Side-chain recognition between a minibinder and response regulator B

The target was response regulator B from Actinomycetes, possibly a single domain of it, with the sequence: MTRVLVVDDEPQIVRALRINLAARGYEVVTATTGAGALRAAAETRPDVVVLDLGLPDLDGVDVLAGIRGWLSVPVIVLSARTDSADKVGALDAGADDT

The starting design was a minibinder of 79 residues: PSIKEIIIDVLEVIVNVAIALSGGLSPKDKKLIKEQLEKLKEIIRSKEDSPELQKIIYEFGKNPDEKLMDKYIEKLKNQ

This is the structural model for those sequences.
């Protein structure tokens, strides 16, 4: 059975992904933190990882690097807010292109 | 199922969930994201798994409403 690790701290997103992936016949493992994701990846050895970059405890890029150091499986990144993306977006909204 | 089919299935779920839960996306943005997803699926079907393919998937996940896939497809046609 194909196992998907879903890493996201937003409960509504996690629930929706779990429901929809399970409906397609996937086993879903979830983690809501970067540390939890690294632990779950090691313990369950998923076939695919879905990674939200906007995690509360670790930079999502650091989580990605940790997973890839352990597993050689596809990692699919969610479109996510980061502190840098939020600051850039705010600057774009407050300034015209020059 | 093959790894390509798994990636495609997972991407479809992710996009559908993101669109359904995103209250701030315009109809234009939703259409663009779906179009870019279809183009990404073509790239996935046509290429071997590689660091380059993983980068394309990563870039889509970060900025799904940009026309990044158009750039990749056009680049591939010129090779």

The binder's first helix lay across a largely nonpolar surface, formed by a target helix bearing Ile13, Ala16, Leu17 and Leu21 and by strands bearing Val48, Val50, Ile76 and Leu78. Target Arg24 and Tyr26 offered polar partners, while a short binder strand lay near target residues 76 to 79. Every structure and binding outcome described here came from computation, with no experimental measurement. Each candidate was made from the best design so far, called the working design, and compared with it.

The first candidate combined Ile7→Val, at a helix position touching target Pro74, with Gly61→Lys, where the binder strand shared a backbone hydrogen bond with target Ser79. Predicted binding was essentially unchanged, and neither replacement was kept. The smaller valine still reached Pro74, while Lys61 rested against Ser79 without the bond. The binder moved and gained a backbone bond to target Val77, perhaps offsetting that loss.

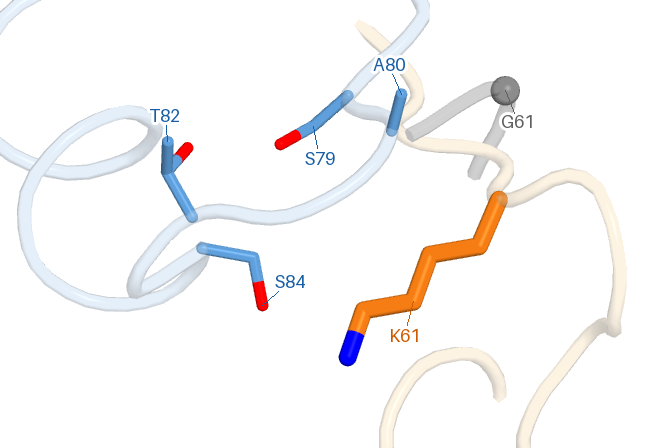
Gly61→Lys near target Ser79 and Ala80, with the old binder laid onto the new pose, the old residue gray, the new one orange and target residues blue. In every panel, a dashed line is a polar contact in that particular model; only those that persist from model to model count as bonds in the text.

Gly61→Phe altered the same partner of target Ser79, together with Pro64→Phe in a loop that made no lasting target contact. This candidate ranked about level and was set aside. In a shifted pose, Phe61 lost the backbone bond and only grazed target Val77 and Leu78, while Phe64 found no partner.

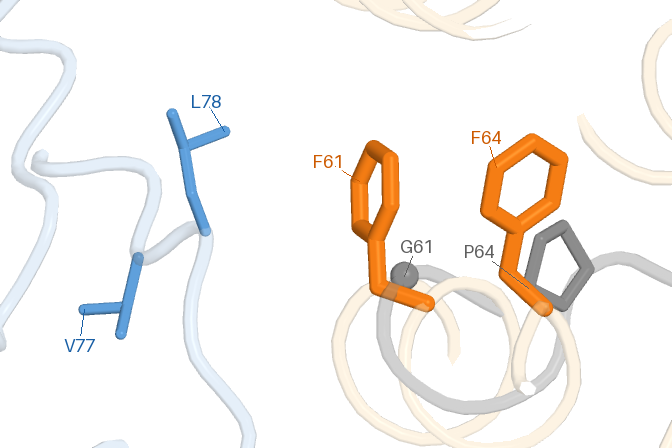
Gly61→Phe and Pro64→Phe with target Val77 and Leu78, the old binder overlaid on the new pose.

Next came Ile57→Pro and Lys62→Gln. The isoleucine had leaned on target Ile76, and the lysine had brushed target Ser79. The modelled interaction stayed much the same, and the pair was not retained. Both new residues contributed little contact, but the binder resettled with its Tyr58 against Ile76 and backbone-bonded to target Val77, which may have compensated.

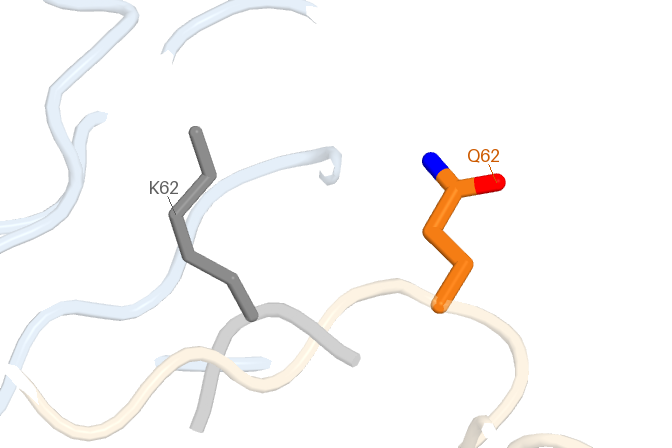
Lys62→Gln, with the old binder overlaid on the new pose and no target residue near enough to draw.

Val13→Ile enlarged a side chain lying among target Asn20, Leu21 and Arg24, while Tyr58→Phe removed the hydroxyl from a ring touching target Val77. The ranking hardly moved, so the starting design stood. Binder Ile13 kept the same neighbours, suggesting room for one more carbon, and Phe58 additionally reached target Leu64.

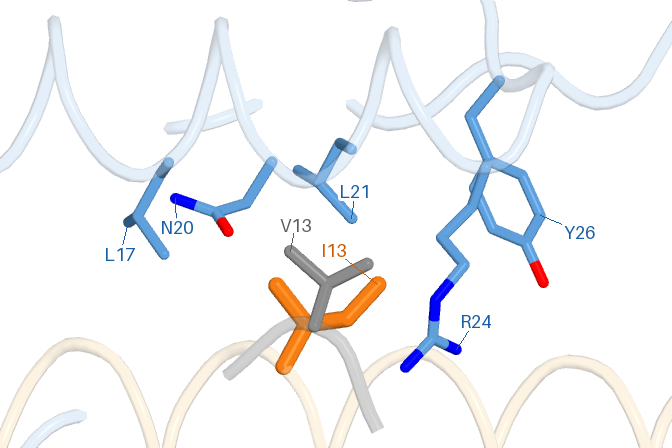
Val13→Ile among target Leu17, Asn20, Leu21 and Arg24.

Glu5→Tyr was paired with Asp9→Pro. Binder Glu5 had only skimmed target Tyr26, whereas Asp9 had hydrogen-bonded to it and formed a salt bridge with target Arg24. The modelled interface deteriorated, and the candidate was dropped. Tyr5 remained peripheral, and Pro9 touched Tyr26 with neither polar link. Their loss is a plausible cause, as is proline's tendency to distort a helix.

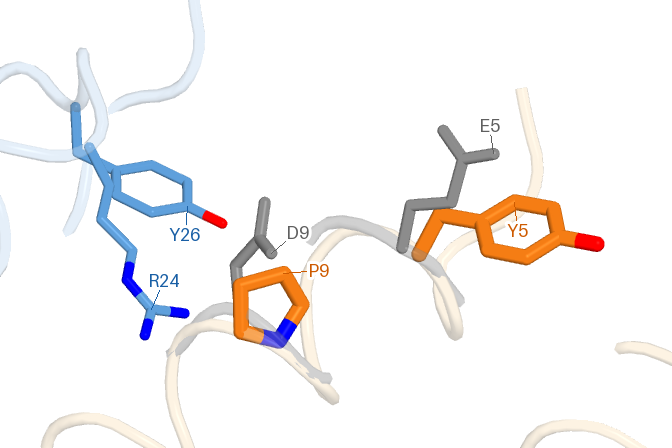
Asp9→Pro and Glu5→Tyr beside target Arg24 and Tyr26.

Glu12→Ala changed the other salt-bridge partner of target Arg24, and Tyr58→Arg changed the ring beside target Val77. Together they were predicted to impair binding and were discarded. Ala12 scarcely reached Arg24, and Arg58 had no consistent partner. A charge pair and a nonpolar contact had both gone, and either could have mattered.

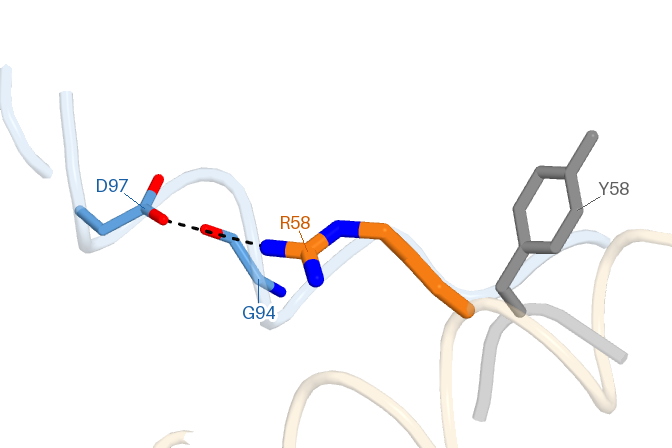
Tyr58→Arg with target Gly94 and Asp97, the old binder overlaid on the new pose.

Another candidate carried Glu12→Gln at the bridge to target Arg24, Ile14→Leu over target Val50, Ile76 and Leu78, and Lys62→Arg at the fringe of target Ser79. Predicted binding was about the same, and none was adopted. Binder Gln12 touched Arg24 without a charge pair, Leu14 added target Leu17 to its neighbours, and Arg62 stayed marginal. The bridge thus seemed dispensable, at least in this combination.

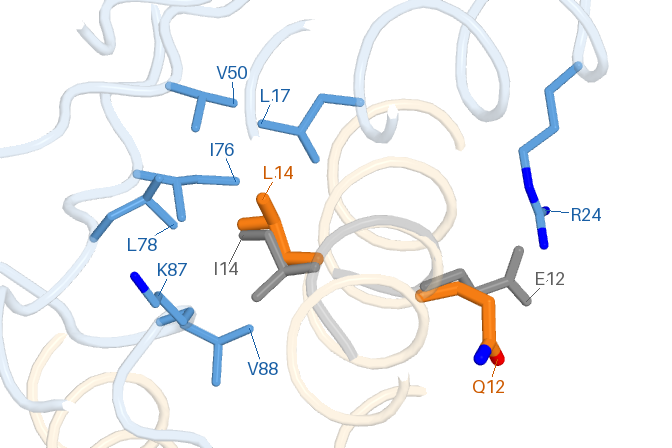
Ile14→Leu and Glu12→Gln with target Leu17, Arg24, Val50, Ile76 and Leu78, the old binder overlaid on the new pose.

Glu12→Lys reversed the charge facing target Arg24, while Val17→Leu lengthened a side chain seated on target Ala16 and Leu17. The candidate ranked far worse and was rejected. No reliable arrangement of the complex emerged, so repulsion from Arg24 and crowding against the target helix remained conjectures.

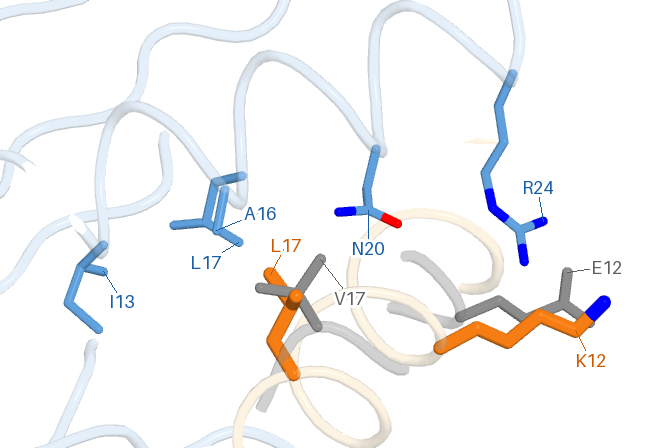
Val17→Leu and Glu12→Lys near target Ala16, Leu17, Asn20 and Arg24.

Glu5→Ala trimmed a residue at the edge of target Tyr26, and Leu21→Val shortened one touching target Gln12 and Ile13. The modelled interaction held roughly steady, and the working design stayed as it was. Ala5 lost contact and Val21 retained only Ile13, suggesting that the missing contacts were worth little.

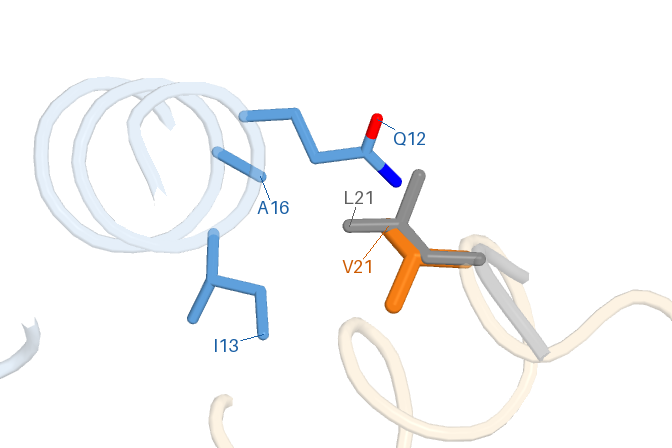
Leu21→Val beside target Gln12, Ile13 and Ala16.

Val13→Ile returned, facing target Asn20, Leu21 and Arg24, now with Leu21→Ile beside target Gln12 and Ile13 and Pro64→Ser away from the interface. The candidate ranked alongside the working design and was not kept. Although the binder moved, both new isoleucines preserved their predecessors' contacts, as might be expected of similar aliphatic side chains. Ser64 remained unengaged.

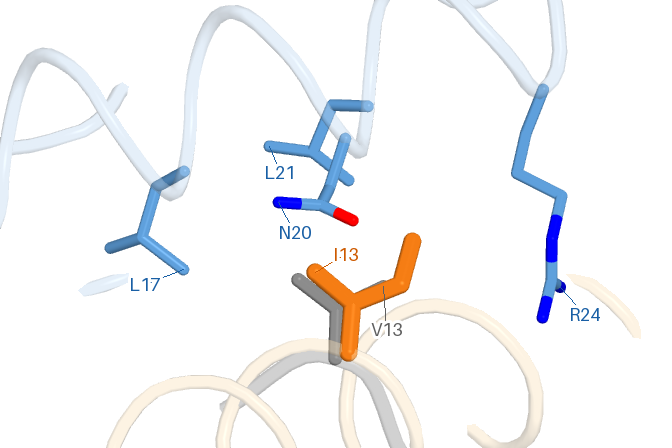
Val13→Ile facing target Leu17, Asn20, Leu21 and Arg24.

Ile7→Trp, Asp9→Met and Val13→Phe changed three residues of the first helix, which had respectively met target Pro74, bonded to target Arg24 and Tyr26, and nestled against the target helix. Predicted binding was greatly reduced, and the set was abandoned. The binder could not be placed with confidence. The rings may have been too bulky, and methionine could not supply aspartate's polar bonds.

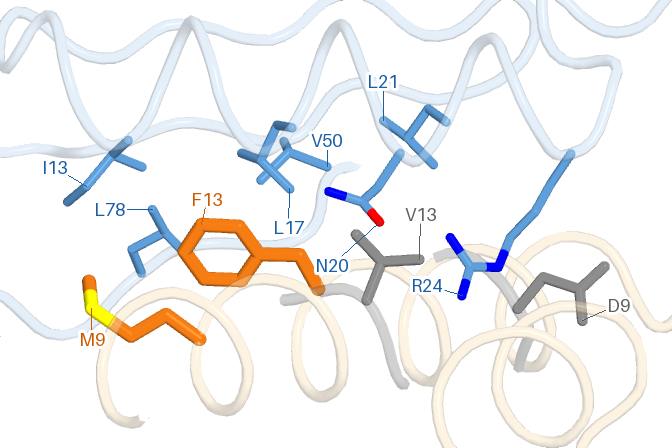
Val13→Phe and Asp9→Met near target Leu17, Asn20, Leu21 and Arg24.

Ile6→Lys replaced a side chain touching target Thr2, Tyr26 and Val48, and Lys55→Asn replaced one in the third helix with no regular partner. The modelled interaction got stronger, and this became the working design. Lys6 kept only Thr2, but in the repositioned binder Asn55 hydrogen-bonded to target Arg68 through both backbone and side chain, joined by the backbone of binder Gln54. This new attachment probably helped, although neither replacement was tested alone.

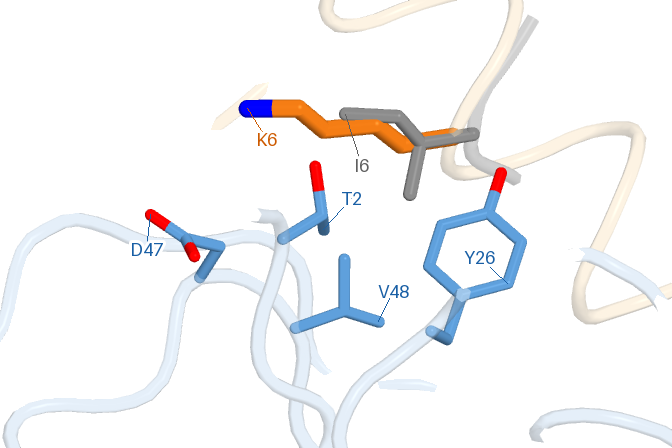
Ile6→Lys among target Thr2, Tyr26, Asp47 and Val48.

Tyr58→Phe was then tried with Met69→Ile. Binder Tyr58 by now lay on target Ile76 and shared backbone bonds with target Val75 and Val77, while Met69 made no persistent contact. The pair was predicted to improve binding, and both were carried forward. Neither position changed partners, so local contacts did not explain the gain. Elsewhere, binder Lys6 gained a salt bridge with target Asp47, and binder Gln54 and Asn55 engaged target Ser72, hinting at a subtle adjustment of fit.

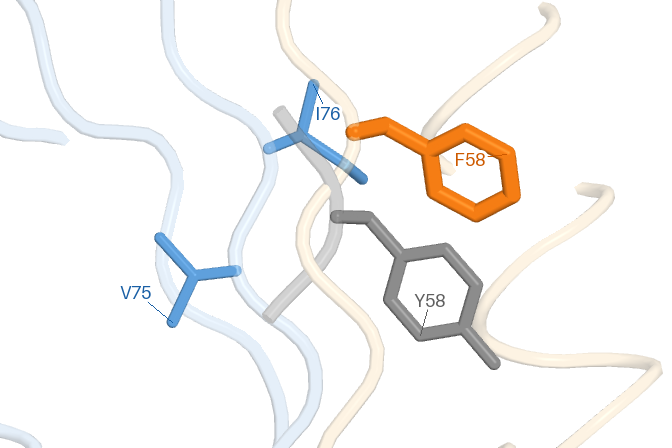
Tyr58→Phe beside target Val75 and Ile76.

Asn55→Leu altered the residue that touched target Ser72 and bonded through its backbone to target Arg68, and Gly61→Ala added a methyl group near target Ser79. The modelled interface deteriorated sharply, and neither was kept. Both new residues were disengaged, and the displaced binder lost contacts along its first helix too. Leucine may have suited the polar site poorly, or the strand may have needed glycine's flexibility in this pose, though larger residues had been tolerated there earlier.

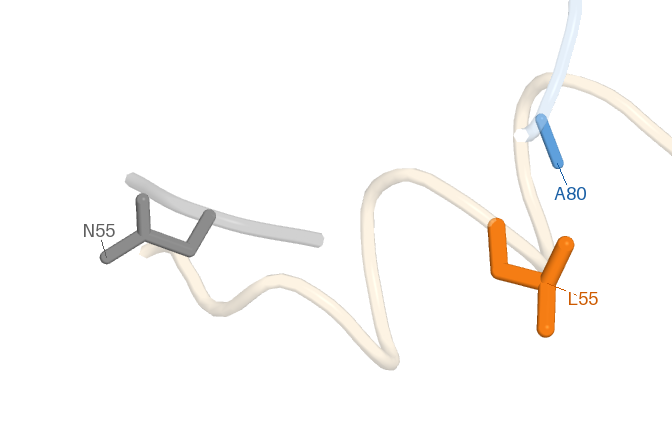
Asn55→Leu with target Ala80, the old binder overlaid on the new pose.

Asp9→Glu lengthened the partner of target Arg24 and Tyr26, while Ile57→Trp enlarged a residue now touching target Leu64, Arg68 and Asp92. This candidate ranked worse and was passed over. Glu9 held Tyr26 but lost the salt bridge, suggesting that reach mattered as well as charge. Trp57 found a broad patch including target Leu53, Leu64 and Leu91, yet binder Asn55 lost its bond to Arg68, so the ring may have disturbed its neighbours.

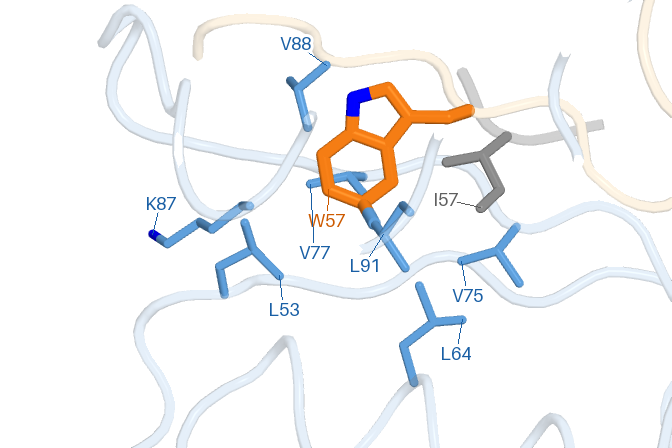
Ile57→Trp among target Leu53, Leu64, Val77, Lys87 and Leu91.

Asp9→Asn, Val13→Leu and Asn55→His came together. The old residues had engaged target Arg24 and Tyr26, the target helix around Asn20, and target Arg68 and Ser72, respectively. The modelled interaction became much weaker, and the working design was retained. With no trustworthy pose, the cause could not be assigned, but lost charge, altered branching and a bulkier ring were all possibilities.

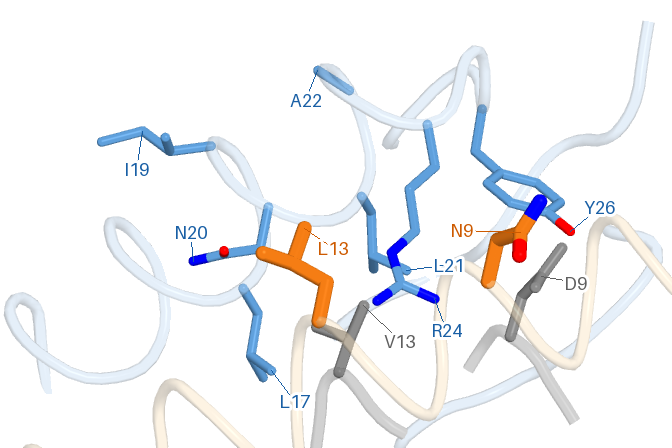
Val13→Leu and Asp9→Asn laid onto the earlier design's pose, near target Asn20, Leu21, Arg24 and Tyr26.

Val15→Ala, Gln54→Phe and Lys62→Trp were also combined. Binder Val15 had no stable partner, Gln54 bonded to target Ser72 and Val73, and Lys62 by now touched target Leu78 and formed salt bridges with target Asp8, Glu10 and Asp52. Predicted binding was improved, and all three were kept. Ala15 stayed out of contact, while Phe54 preserved the backbone bond to Val73 and lay against it and target Pro74. Trp62 gave up the salt bridges, settled against target Ile13, Leu78 and Arg81, and made a backbone bond with target Ser79. Burial of the two rings plausibly outweighed the lost polar contacts, though their separate shares were unknown.

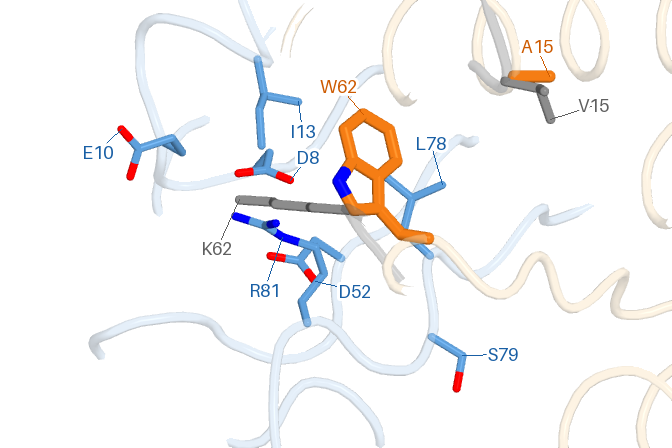
Lys62→Trp and Val15→Ala with target Asp8, Glu10, Ile13, Asp52, Leu78, Ser79 and Arg81.

That candidate was the best overall, ranking far above the start with a confidently predicted interface. Its sequence was: PSIKEKIIDVLEVIANVAIALSGGLSPKDKKLIKEQLEKLKEIIRSKEDSPELFNIIFEFGWNPDEKLIDKYIEKLKNQ

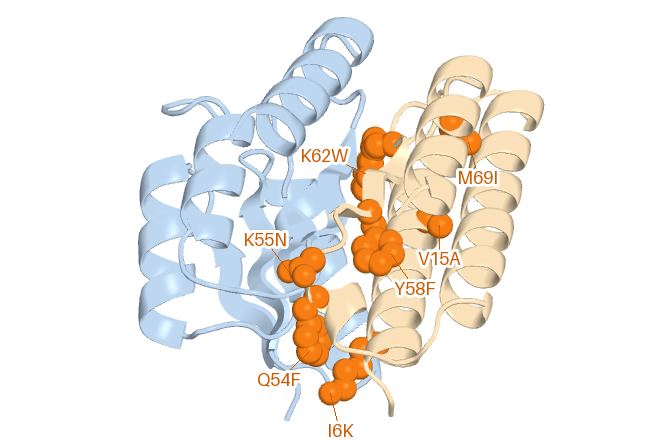
The final complex, with the target pale blue, the binder pale orange and side chains that differ from the start as orange spheres.

For this target, the predictions favored a helix with an aliphatic face. Binder Ile3 and Ile7 covered target Pro74, binder Val10, Leu11 and Ile14 gathered around target Ile76, and binder Val13, Val17 and Leu21 followed the target helix. Binder Asp9 and Glu12 paired with target Arg24. Every candidate that replaced Asp9 ranked worse, although each carried other replacements, whereas glutamine was tolerated at position 12.

The predictions also favored a binder strand that extended the target's sheet, with Phe58, Phe60 and the adjoining Trp62 bonding through their backbones along target Val75, Val77 and Ser79. The best design flanked this strand with aromatic rings at positions 54 and 62 and placed a small polar residue, Asn55, by target Arg68 and Ser72. Features to avoid, judged only from combined replacements, included proline within the first helix, positive charge at binder position 12 or 58, leucine or histidine at 55, tryptophan at 7 or 57, and leucine or larger side chains in place of the valines facing the target helix.